Designing an Antibody Against a Carrier Domain: Greasy Helices Beside a Polar Loop

The target was the carrier domain of nonribosomal peptide synthetase 5 from Aspergillus fumigatus. Its binding site posed a mixed chemical problem. Leucine and isoleucine side chains on its helices offered a greasy surface that rewards nonpolar partners, while a neighboring glycine-rich loop exposed backbone groups that need hydrogen-bonding partners. Charged residues lay around both. A binder therefore had to bury oil in one place and satisfy polar groups a few ångströms away. Every structure and every outcome below was computed, not measured.

Target sequence: DLETDTQRVLAVIWADMLGRDLNQTPISPSDRFFELGGHSLLQIKVAQAISKRWNIRPLPLKQVIRHHSLQDLSLAIDELV

The starting binder was an antibody Fv, with residues counted sequentially along each chain.

Starting heavy and light chains: VH: QVQLVQSGAEVKKPGSSVKVSCKASGGSIIDLIISWVRQAPGQGLEWMGWIDAEFDLTNYAQKFQGRVIITADESSNTAYMELNSLKSEDTAVYYCAKISYLPSKSNPRQLGVVFDIWGQGTMVTVSS VL: DIVLTQTPLSLPVSLGDQASISCRSSQSLVNPNGNTELHWYLQKPGQSPKLLIYKVSNRYSGVPDRFSGSGSGTDFTLKISRVEAEDLGVYFCSQLSQSGVFTFGAGTKLELK

Structure prediction before any mutation:
């Protein structure tokens, strides 16, 4: 279901922030962070994890806030790498 | 261990502004998210907003939107809350508090977001 | 904004009593992943508030086991199995919404009869 390496890594980041077991409840490319139980203060943690994983500066918080689905955020990350 | 020390009590006239400081020690302000909460005399707690100092990202309670400005200064390791157009009902103790992400026992990755460390409070009195 | 309604507003007790404080929210606090950001703070006389219970039932570090939290959806309860003098003060429930907005209940004052 996940189509790119960026999506697979981002799904792990989201799962960590959401308390989700990807083996039992996988994430689809069209899933949205908020609909999976995320909130705005967790978006900060996601941005920090993205920055650390892909060495992105400045912190990509704007992208995390603007791109709600896994696939859209993954595309935004790919554009910044 | 992070500690938060606030500026001293202030007496203000209606229509003026107040700027309360919250100095962090035992950690860098850039690594903290600082929230401001006030308490009118004999009343409950009212959340005003927070700042993530690293990203200058703020979120304000709707009641205070347009009147409150929350900032942080890395060089002084201090967060600030400025409340404009003061009215008598703004008389309160103003607290800064650190936001913390705490794991739960049943699911350690499913975090709770709380105020774990509080400043001592700053009394602001608005009177004619 | 989510409104939290606490009852009672004042709870007179004798030391050694069991105490029970209610917090009701205007809408369910259960997020899509089951997470519930419902927390309890205690403000002792002349002090800043201090975290007591987080995510409904998790005791913060240093909080005695006579404090317990429970509930789900819109109805939450804080219980003290045997009130001690150090427990006197005002108890506040609070919540964090998915939009990052915090609200508090009006408080319940635990005081001696």
């Amino acid at each position: 279901d996940l189509e790119t390496d960026t999506q697979r890594v981002l799904a792990v980041i989201w799962a960590d922030m959401l308390g989700r077991d990807l083996n039992q409840t996988p994430i689809s490319p069209s899933d949205r962070f908020f609909e999976l139980g995320g909130h705005s203060l967790l978006q900060i943690k996601v941005a920090q994890a993205i920055s650390k994983r892909w060495n992105i500066r400045p912190l990509p918080l704007k992208q995390v806030i603007r791109h709600h689905s896994l696939q859209d955020l993954s595309l935004a990350i790919d554009e910044l790498v | 261990q992070v500690q938060l020390v606030q500026s001293g009590a202030e007496v203000k006239k209606p229509g003026s502004s107040v700027k309360v400081s919250c100095k962090a020690s035992g950690g860098s302000i850039i690594d903290l998210i600082i929230s401001w909460v006030r308490q009118a005399p004999g009343q409950g707690l009212e959340w005003m907003g927070w700042i993530d100092a690293e990203f200058d990202l703020t979120n304000y309670a709707q009641k205070f939107q347009g009147r409150v400005i929350i900032t942080a200064d890395e060089s002084s390791n201090t967060a600030y809350m400025e409340l404009n157009s003061l009215k008598s009902e703004d008389t309160a103790v103003y607290y800064c508090a650190k936001i913390s992400y705490l794991p739960s026992k049943s699911n350690p990755r499913q975090l709770g977001v709380v105020f774990d460390i509080w400043g001592q409070g700053t009394m602001v009195t608005v009177s004619s | 904004d989510i409104v939290l309604t606490q009852t009672p507003l004042s709870l007179p007790v004798s030391l050694g009593d069991q105490a029970s404080i209610s917090c009701r929210s205007s809408q369910s606090l259960v997020n899509p992943n089951g997470n519930t950001e419902l927390h309890w703070y205690l403000q002792k006389p002349g002090q800043s508030p201090k975290l007591l219970i987080y995510k409904v039932s998790n005791r913060y570090s240093g909080v005695p086991d006579r404090f317990s939290g429970s509930g789900s959806g819109t109805d939450f309860t804080l219980k003290i199995s045997r009130v001690e003098a150090e427990d006197l003060g005002v108890y506040f429930c609070s919540q964090l919404s998915q939009s990052g907005v915090f609200t508090f209940g009006a408080g319940t004052k635990l005081e001696l009869k």

In the starting model, the heavy chain covered the greasy helices around Leu41, Ile44, Leu59 and Leu61 of the target, and the light chain lined the loop from Phe34 to Ser40. Each step below made one mutation in the template, the best design so far.

The first step was F55R in the second heavy-chain loop (CDR-H2). Phe55 lay against Leu59 and Leu61 of the target. Taken alone, the F55R variant was predicted to bind far less tightly than the template, which was kept. The model gave no reliable placement for Arg55, so its contacts cannot be read. A likely reason is that a charged side chain suits a leucine surface poorly.

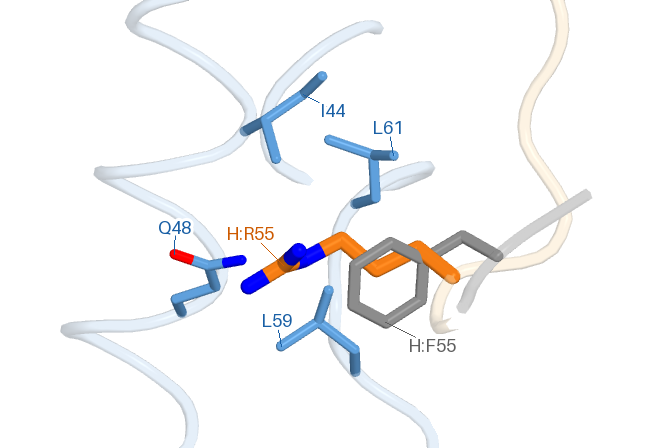
Heavy-chain F55R, with the old side chain in gray, the new one in orange and target residues Ile44, Gln48, Leu59 and Leu61 in blue, the variant laid onto the earlier design's pose. These views use one predicted model apiece and draw its polar contacts as dashes; the text counts only contacts that most of the models share.

The next step was G100A in the third light-chain loop (CDR-L3). Gly100 made a hydrogen bond from its own backbone to Ser40 of the target. Once G100A was in the sequence, predicted affinity was much lower, and the template stayed. Again no dependable pose emerged. The added methyl group may simply have crowded a tight spot.

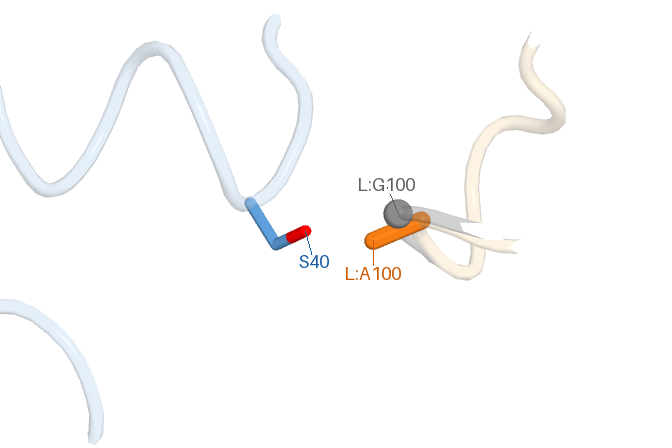
Light-chain G100A beside target residue Ser40, the variant laid onto the earlier design's pose.

Q98E followed, also in CDR-L3. The side chain of Gln98 hydrogen-bonded to the backbone of Phe34 and Gly38 and lay against His39, while its backbone paired with that of Ser40. If tested, Q98E would be expected to come out well behind the template, which was retained. The pose was too uncertain to interpret, but a negative charge in place of a neutral amide probably suited these backbone partners badly.

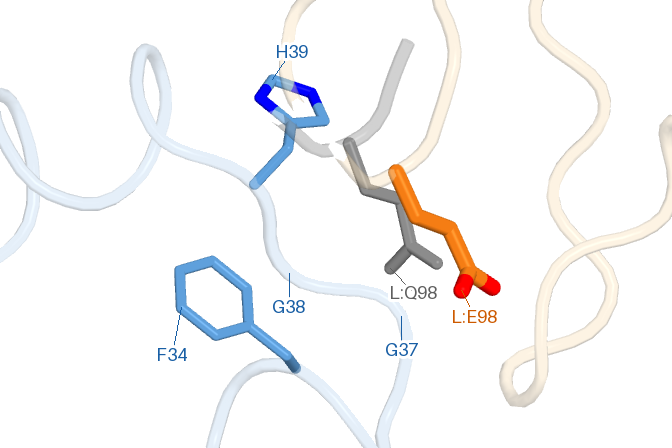
Light-chain Q98E near target residues Phe34, Gly37, Gly38 and His39.

Y101G altered the third heavy-chain loop (CDR-H3). Tyr101 hydrogen-bonded through its side chain to the backbone of Leu41 and covered Leu41 and Lys45. Against the target, the Y101G form was predicted to perform worse than the template, so it was dropped. Gly101 only grazed Leu41, and the whole binder settled in a different pose. Glycine has no side chain with which to replace either the packing or the hydrogen bond.

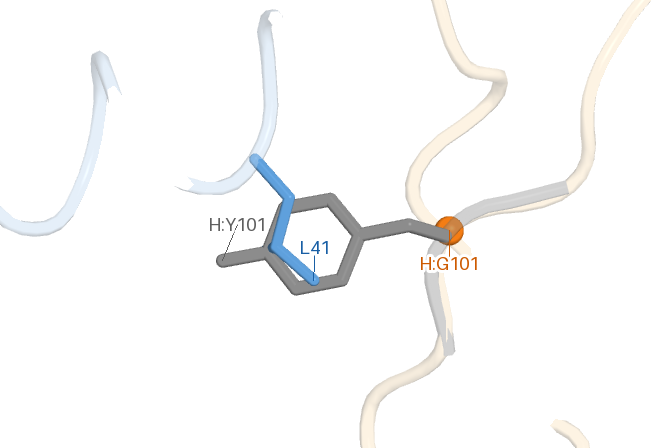
Heavy-chain Y101G at target residue Leu41, the old binder laid onto the new pose.

Q98G returned to the light-chain glutamine and removed its side chain altogether. In terms of binding, it was a predicted step backward, and the template did not change. Gly98 made only slight contact with Gly38 and His39, and light-chain Leu96 came away from Leu41. New heavy-chain contacts from Ile33, Leu57 and Gln110 did not make up the difference, perhaps because the side-chain hydrogen bonds were gone.

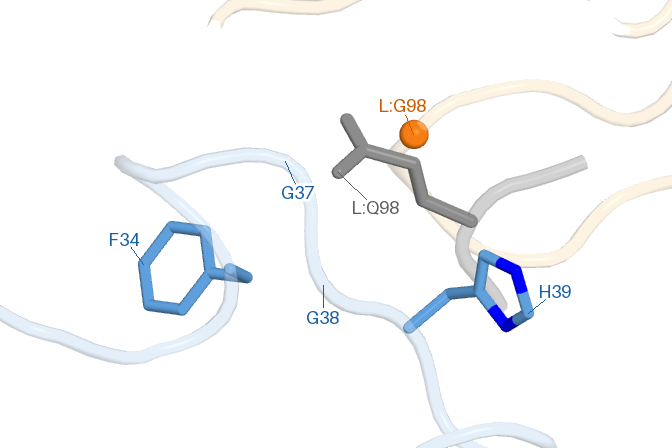
Light-chain Q98G near target residues Phe34, Gly37, Gly38 and His39.

R109G, in CDR-H3, removed an apparently busy residue. Arg109 formed a salt bridge with Asp16, hydrogen-bonded to the backbone of Arg20 and touched Gly19. Once R109G was made, the interaction was predicted to be preserved at the template's level; with no gain, it was not carried forward. Gly109 kept only faint contacts with the target's Asp16 to Gly19 stretch. The salt bridge may have been worth little, as surface charge pairs often are, because water competes for them.

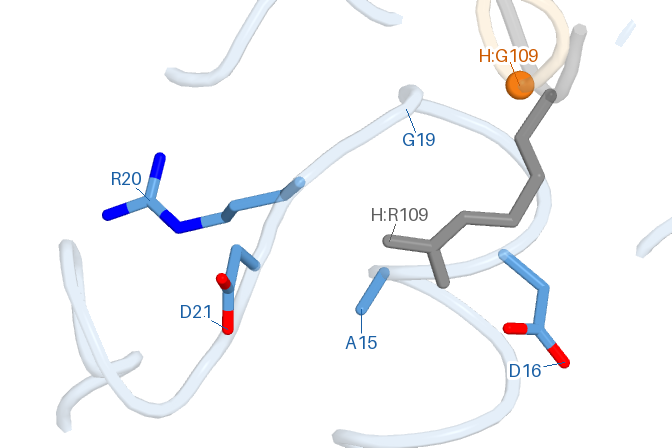
Heavy-chain R109G near target residues Ala15, Asp16, Gly19, Arg20 and Asp21.

N31R changed the first light-chain loop (CDR-L1), where Asn31 only brushed Gly37. Taken alone, the N31R variant was predicted to bind more tightly than the template, and it became the new template. Yet Arg31 touched Gly37 and His39 only lightly, and light-chain Glu37 lost its hydrogen bond to His39. The contacts do not explain the gain.

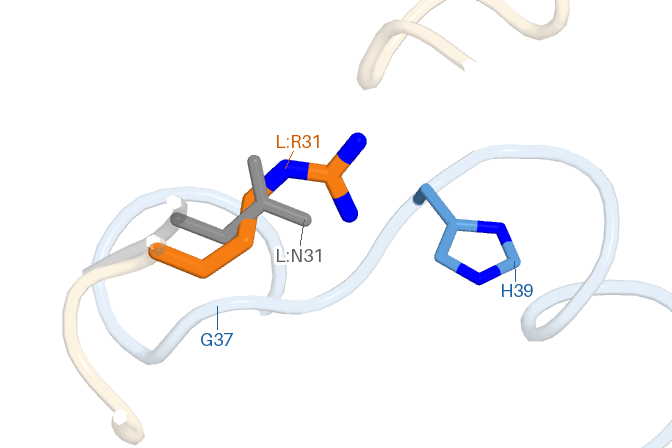
Light-chain N31R near target residues Gly37 and His39.

N107L, in CDR-H3, replaced an asparagine whose side chain hydrogen-bonded to the backbone of Gly19. Once N107L was in the sequence, predicted affinity was higher, and this mutation too was carried forward. Leu107 itself held no steady contact. Elsewhere, heavy-chain Gln110 gained a hydrogen bond to the backbone of Leu18 and light-chain Glu37 regained His39, while Arg109 lost its salt bridge and its hydrogen bond. With gains and losses mixed, the cause remains unclear.

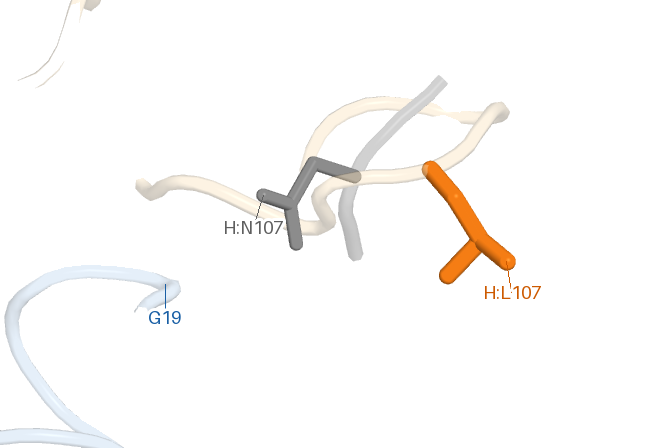
Heavy-chain N107L near target residue Gly19.

F55M came back to the CDR-H2 phenylalanine, still resting on Leu59 and Leu61. If tested, F55M would be expected to come out level with the template, which was left as it was. Met55 covered both leucines and reached Ile44 as well. A flexible, nonpolar side chain seems able to do the work of the aromatic ring here.

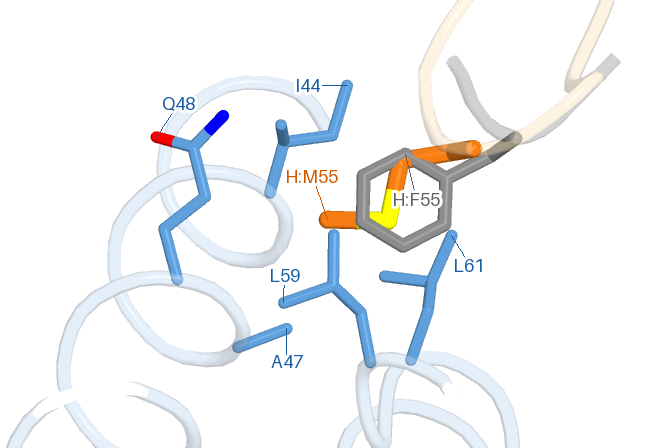
Heavy-chain F55M near target residues Ile44, Ala47, Gln48, Leu59 and Leu61.

F55W tried a larger aromatic residue against the same two leucines. Against the target, the F55W form was predicted to perform worse than the template, and it was set aside. Trp55 kept Leu59 but lost Leu61, and Gln110 lost its hydrogen bond to Leu18, though light-chain Asn33 gained contact with Leu36. The extra bulk probably fitted less well.

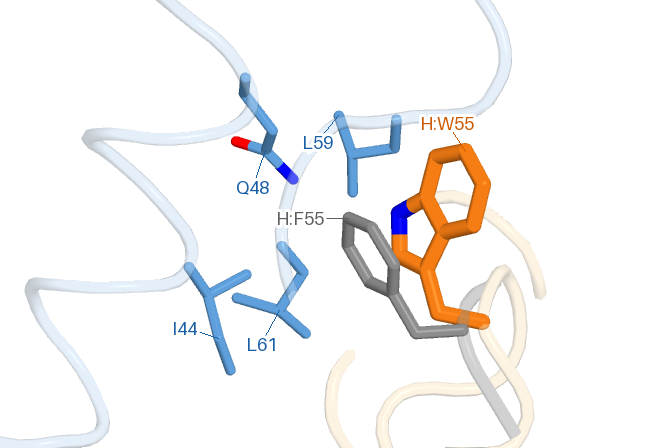
Heavy-chain F55W near target residues Ile44, Gln48, Leu59 and Leu61.

Q98H put an aromatic, polar ring where light-chain Gln98 bonded to the backbone of Phe34 and Gly38 and contacted Phe34 and His39. In terms of binding, it was a large predicted step backward, so the template stood. His98 made only glancing contact with the loop, despite new packing by heavy-chain Ile99 and light-chain Leu96. Its shorter, rigid side chain apparently could not replace the glutamine's hydrogen bonds.

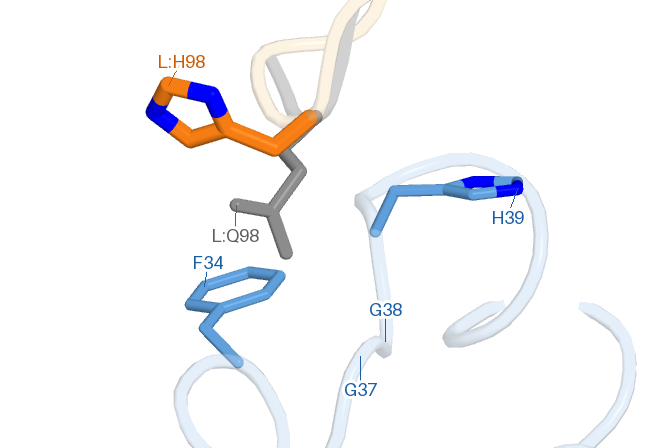
Light-chain Q98H near target residues Phe34, Gly37, Gly38 and His39.

P32W, in CDR-L1, enlarged a proline that lay against Glu35, Leu36 and Gly37. Once P32W was made, the interaction was predicted to be badly undermined, and the mutation was rejected. Trp32 still met Glu35 and Leu36 but not Gly37, and on the heavy chain Phe55 lost Leu61 and Leu111 lost Lys45. The bulky ring system may have disturbed the fit beyond its own position.

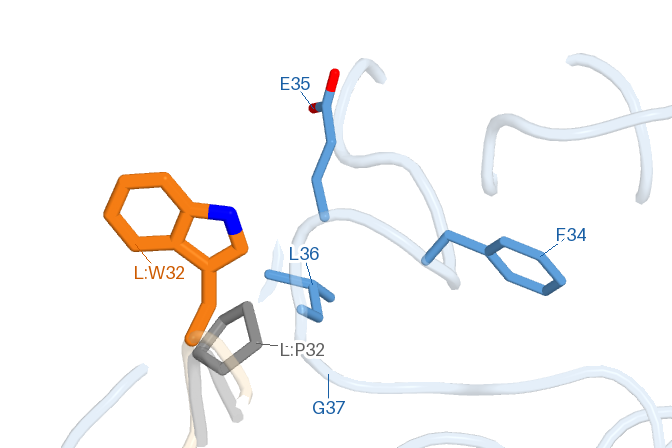
Light-chain P32W near target residues Phe34, Glu35, Leu36 and Gly37.

F55K placed a positive charge at the heavy-chain position facing Leu59 and Leu61. Taken alone, the F55K variant was predicted to bind far less tightly than the template, which was kept. Lys55 still touched both leucines, so contact was not what was missing. The probable cost was holding a charged group against a greasy surface.

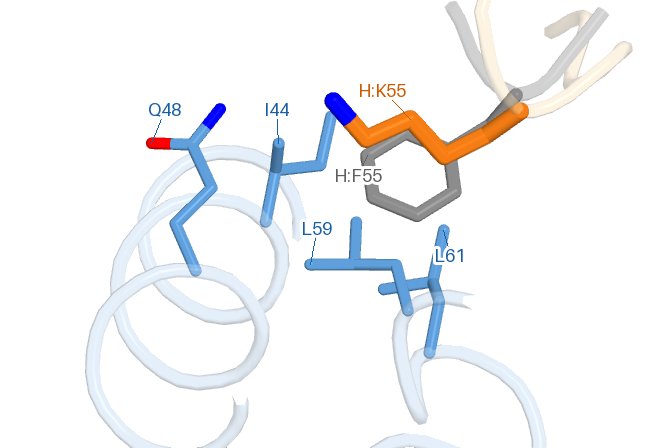
Heavy-chain F55K near target residues Ile44, Gln48, Leu59 and Leu61.

D52S, also in CDR-H2, changed an aspartate lying against Ile44. Once D52S was in the sequence, predicted affinity was higher, and the mutation joined the template. Ser52 scarcely met Ile44, but heavy-chain Ile33 now covered it, and Glu54 reached Gln48 and Pro58. In exchange, Phe55 left Leu59 and Leu57 left Ile44. Removing a negative charge from beside a nonpolar residue is a plausible reason for the gain.

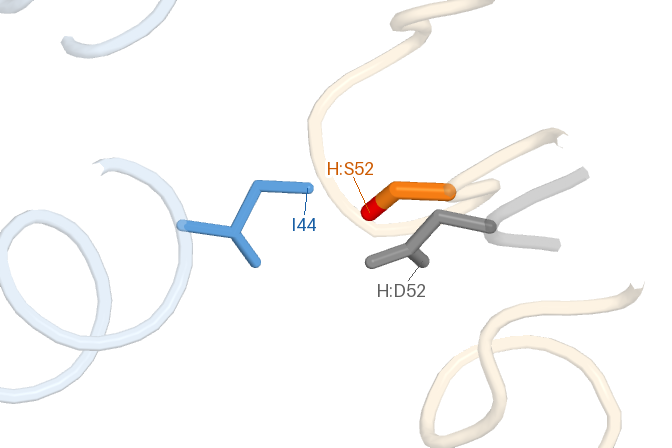
Heavy-chain D52S near target residue Ile44.

Y101P revisited the CDR-H3 tyrosine, which held the backbone of Leu41 and covered Leu41, Leu42 and Lys45. If tested, Y101P would be expected to come out well behind the template, which was not altered. Pro101 kept only Lys45, and Gln110 and light-chain Pro32 lost contacts too, outweighing several new ones. Proline cannot supply the tyrosine's side-chain hydrogen bond.

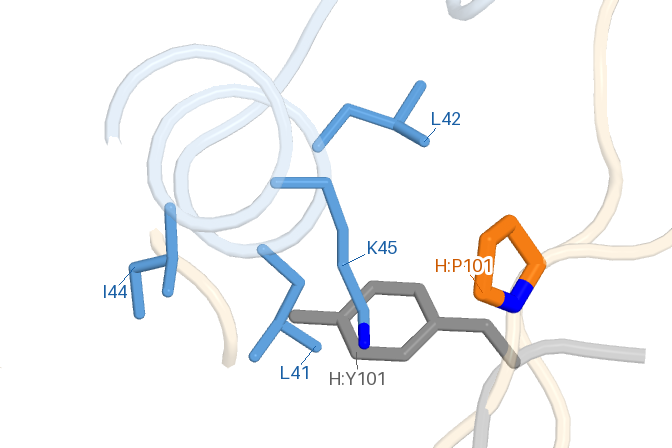
Heavy-chain Y101P near target residues Leu41, Leu42, Ile44 and Lys45.

S99T added a methyl group to light-chain Ser99, whose backbone hydrogen-bonded to Ser40. Against the target, the S99T form was predicted to perform on a par with the template, and it was not adopted. Thr99 kept that bond. Nearby, Gln98 gained a backbone bond to Ser40 as Gly100 lost one, an exchange consistent with little net change.

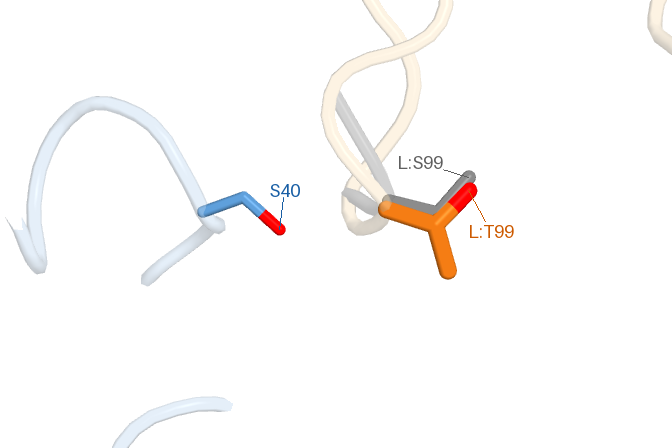
Light-chain S99T beside target residue Ser40.

P32K gave the CDR-L1 proline, then touching Glu35 and Gly37, a long charged replacement. In terms of binding, it was predicted to be neither a gain nor a loss, and the template remained. Lys32 lay against Glu35 and Leu36. Its slender, flexible chain was probably easier to accommodate than tryptophan.

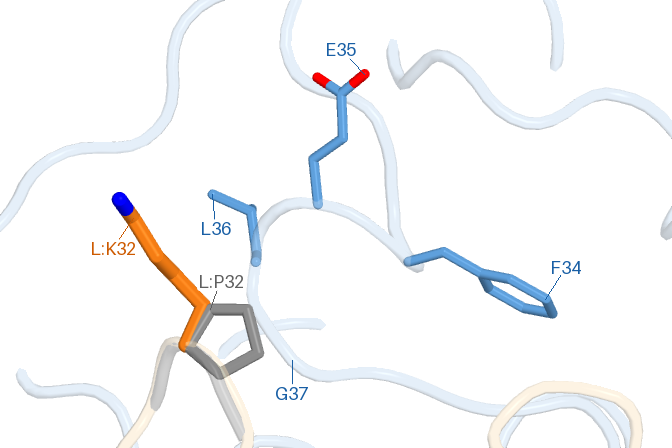
Light-chain P32K near target residues Phe34, Glu35, Leu36 and Gly37.

E54W replaced the CDR-H2 glutamate that hydrogen-bonded to Gln48 and touched Pro58. Once E54W was made, the interaction was predicted to be preserved at the template's level, so it was not carried forward. Trp54 spread over Ala47, Gln48, Ser51 and Pro58, but neighboring Asp56 lost its salt bridge with Lys62. Wider packing may have been offset by lost polar contacts.

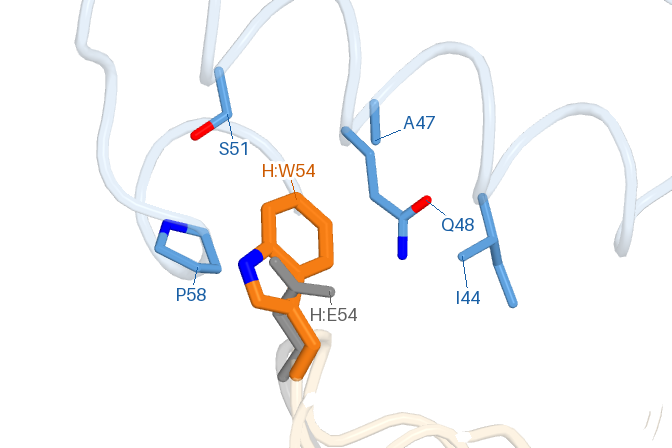
Heavy-chain E54W near target residues Ile44, Ala47, Gln48, Ser51 and Pro58.

The best design overall was therefore the template reached with D52S, carrying light-chain N31R and heavy-chain N107L and D52S. It was predicted to bind far better than the starting antibody.

Final heavy and light chains: VH: QVQLVQSGAEVKKPGSSVKVSCKASGGSIIDLIISWVRQAPGQGLEWMGWISAEFDLTNYAQKFQGRVIITADESSNTAYMELNSLKSEDTAVYYCAKISYLPSKSLPRQLGVVFDIWGQGTMVTVSS VL: DIVLTQTPLSLPVSLGDQASISCRSSQSLVRPNGNTELHWYLQKPGQSPKLLIYKVSNRYSGVPDRFSGSGSGTDFTLKISRVEAEDLGVYFCSQLSQSGVFTFGAGTKLELK

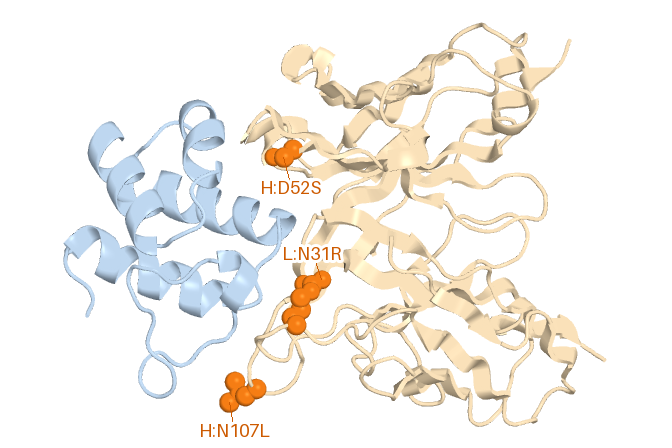
The final complex, with the target in pale blue, the binder in pale orange and the side chains that differ from the start as orange spheres.

Taken together, the predictions favor a binder that matches each part of this surface in kind. At heavy-chain position 55, facing the leucines, they favor a nonpolar side chain of moderate size: Phe and Met were level, Trp was worse, and Lys and Arg were much worse. At heavy-chain 101 they favor Tyr, which combines packing on Leu41 with a hydrogen bond to its backbone; neither Gly nor Pro replaced it. At light-chain 98 they favor Gln, whose neutral amide serves the loop's backbone, over Glu, His or Gly. Light-chain Gly100 is best left alone, since even a methyl group was costly. Light-chain 32 tolerated Lys but not Trp, and light-chain 99 accepted Thr. Heavy-chain 52 favored Ser over Asp beside Ile44, while heavy-chain 54 accepted either Glu or Trp. The salt bridge from heavy-chain Arg109 appeared dispensable. The gains from Arg at light-chain 31 and Leu at heavy-chain 107 are worth keeping, but their contacts do not show why, so they offer no general rule. What to avoid is clearer: charge against the leucines, excess bulk in snug places, and the loss of side chains that hydrogen-bond to the target's backbone at Leu41 and in the loop.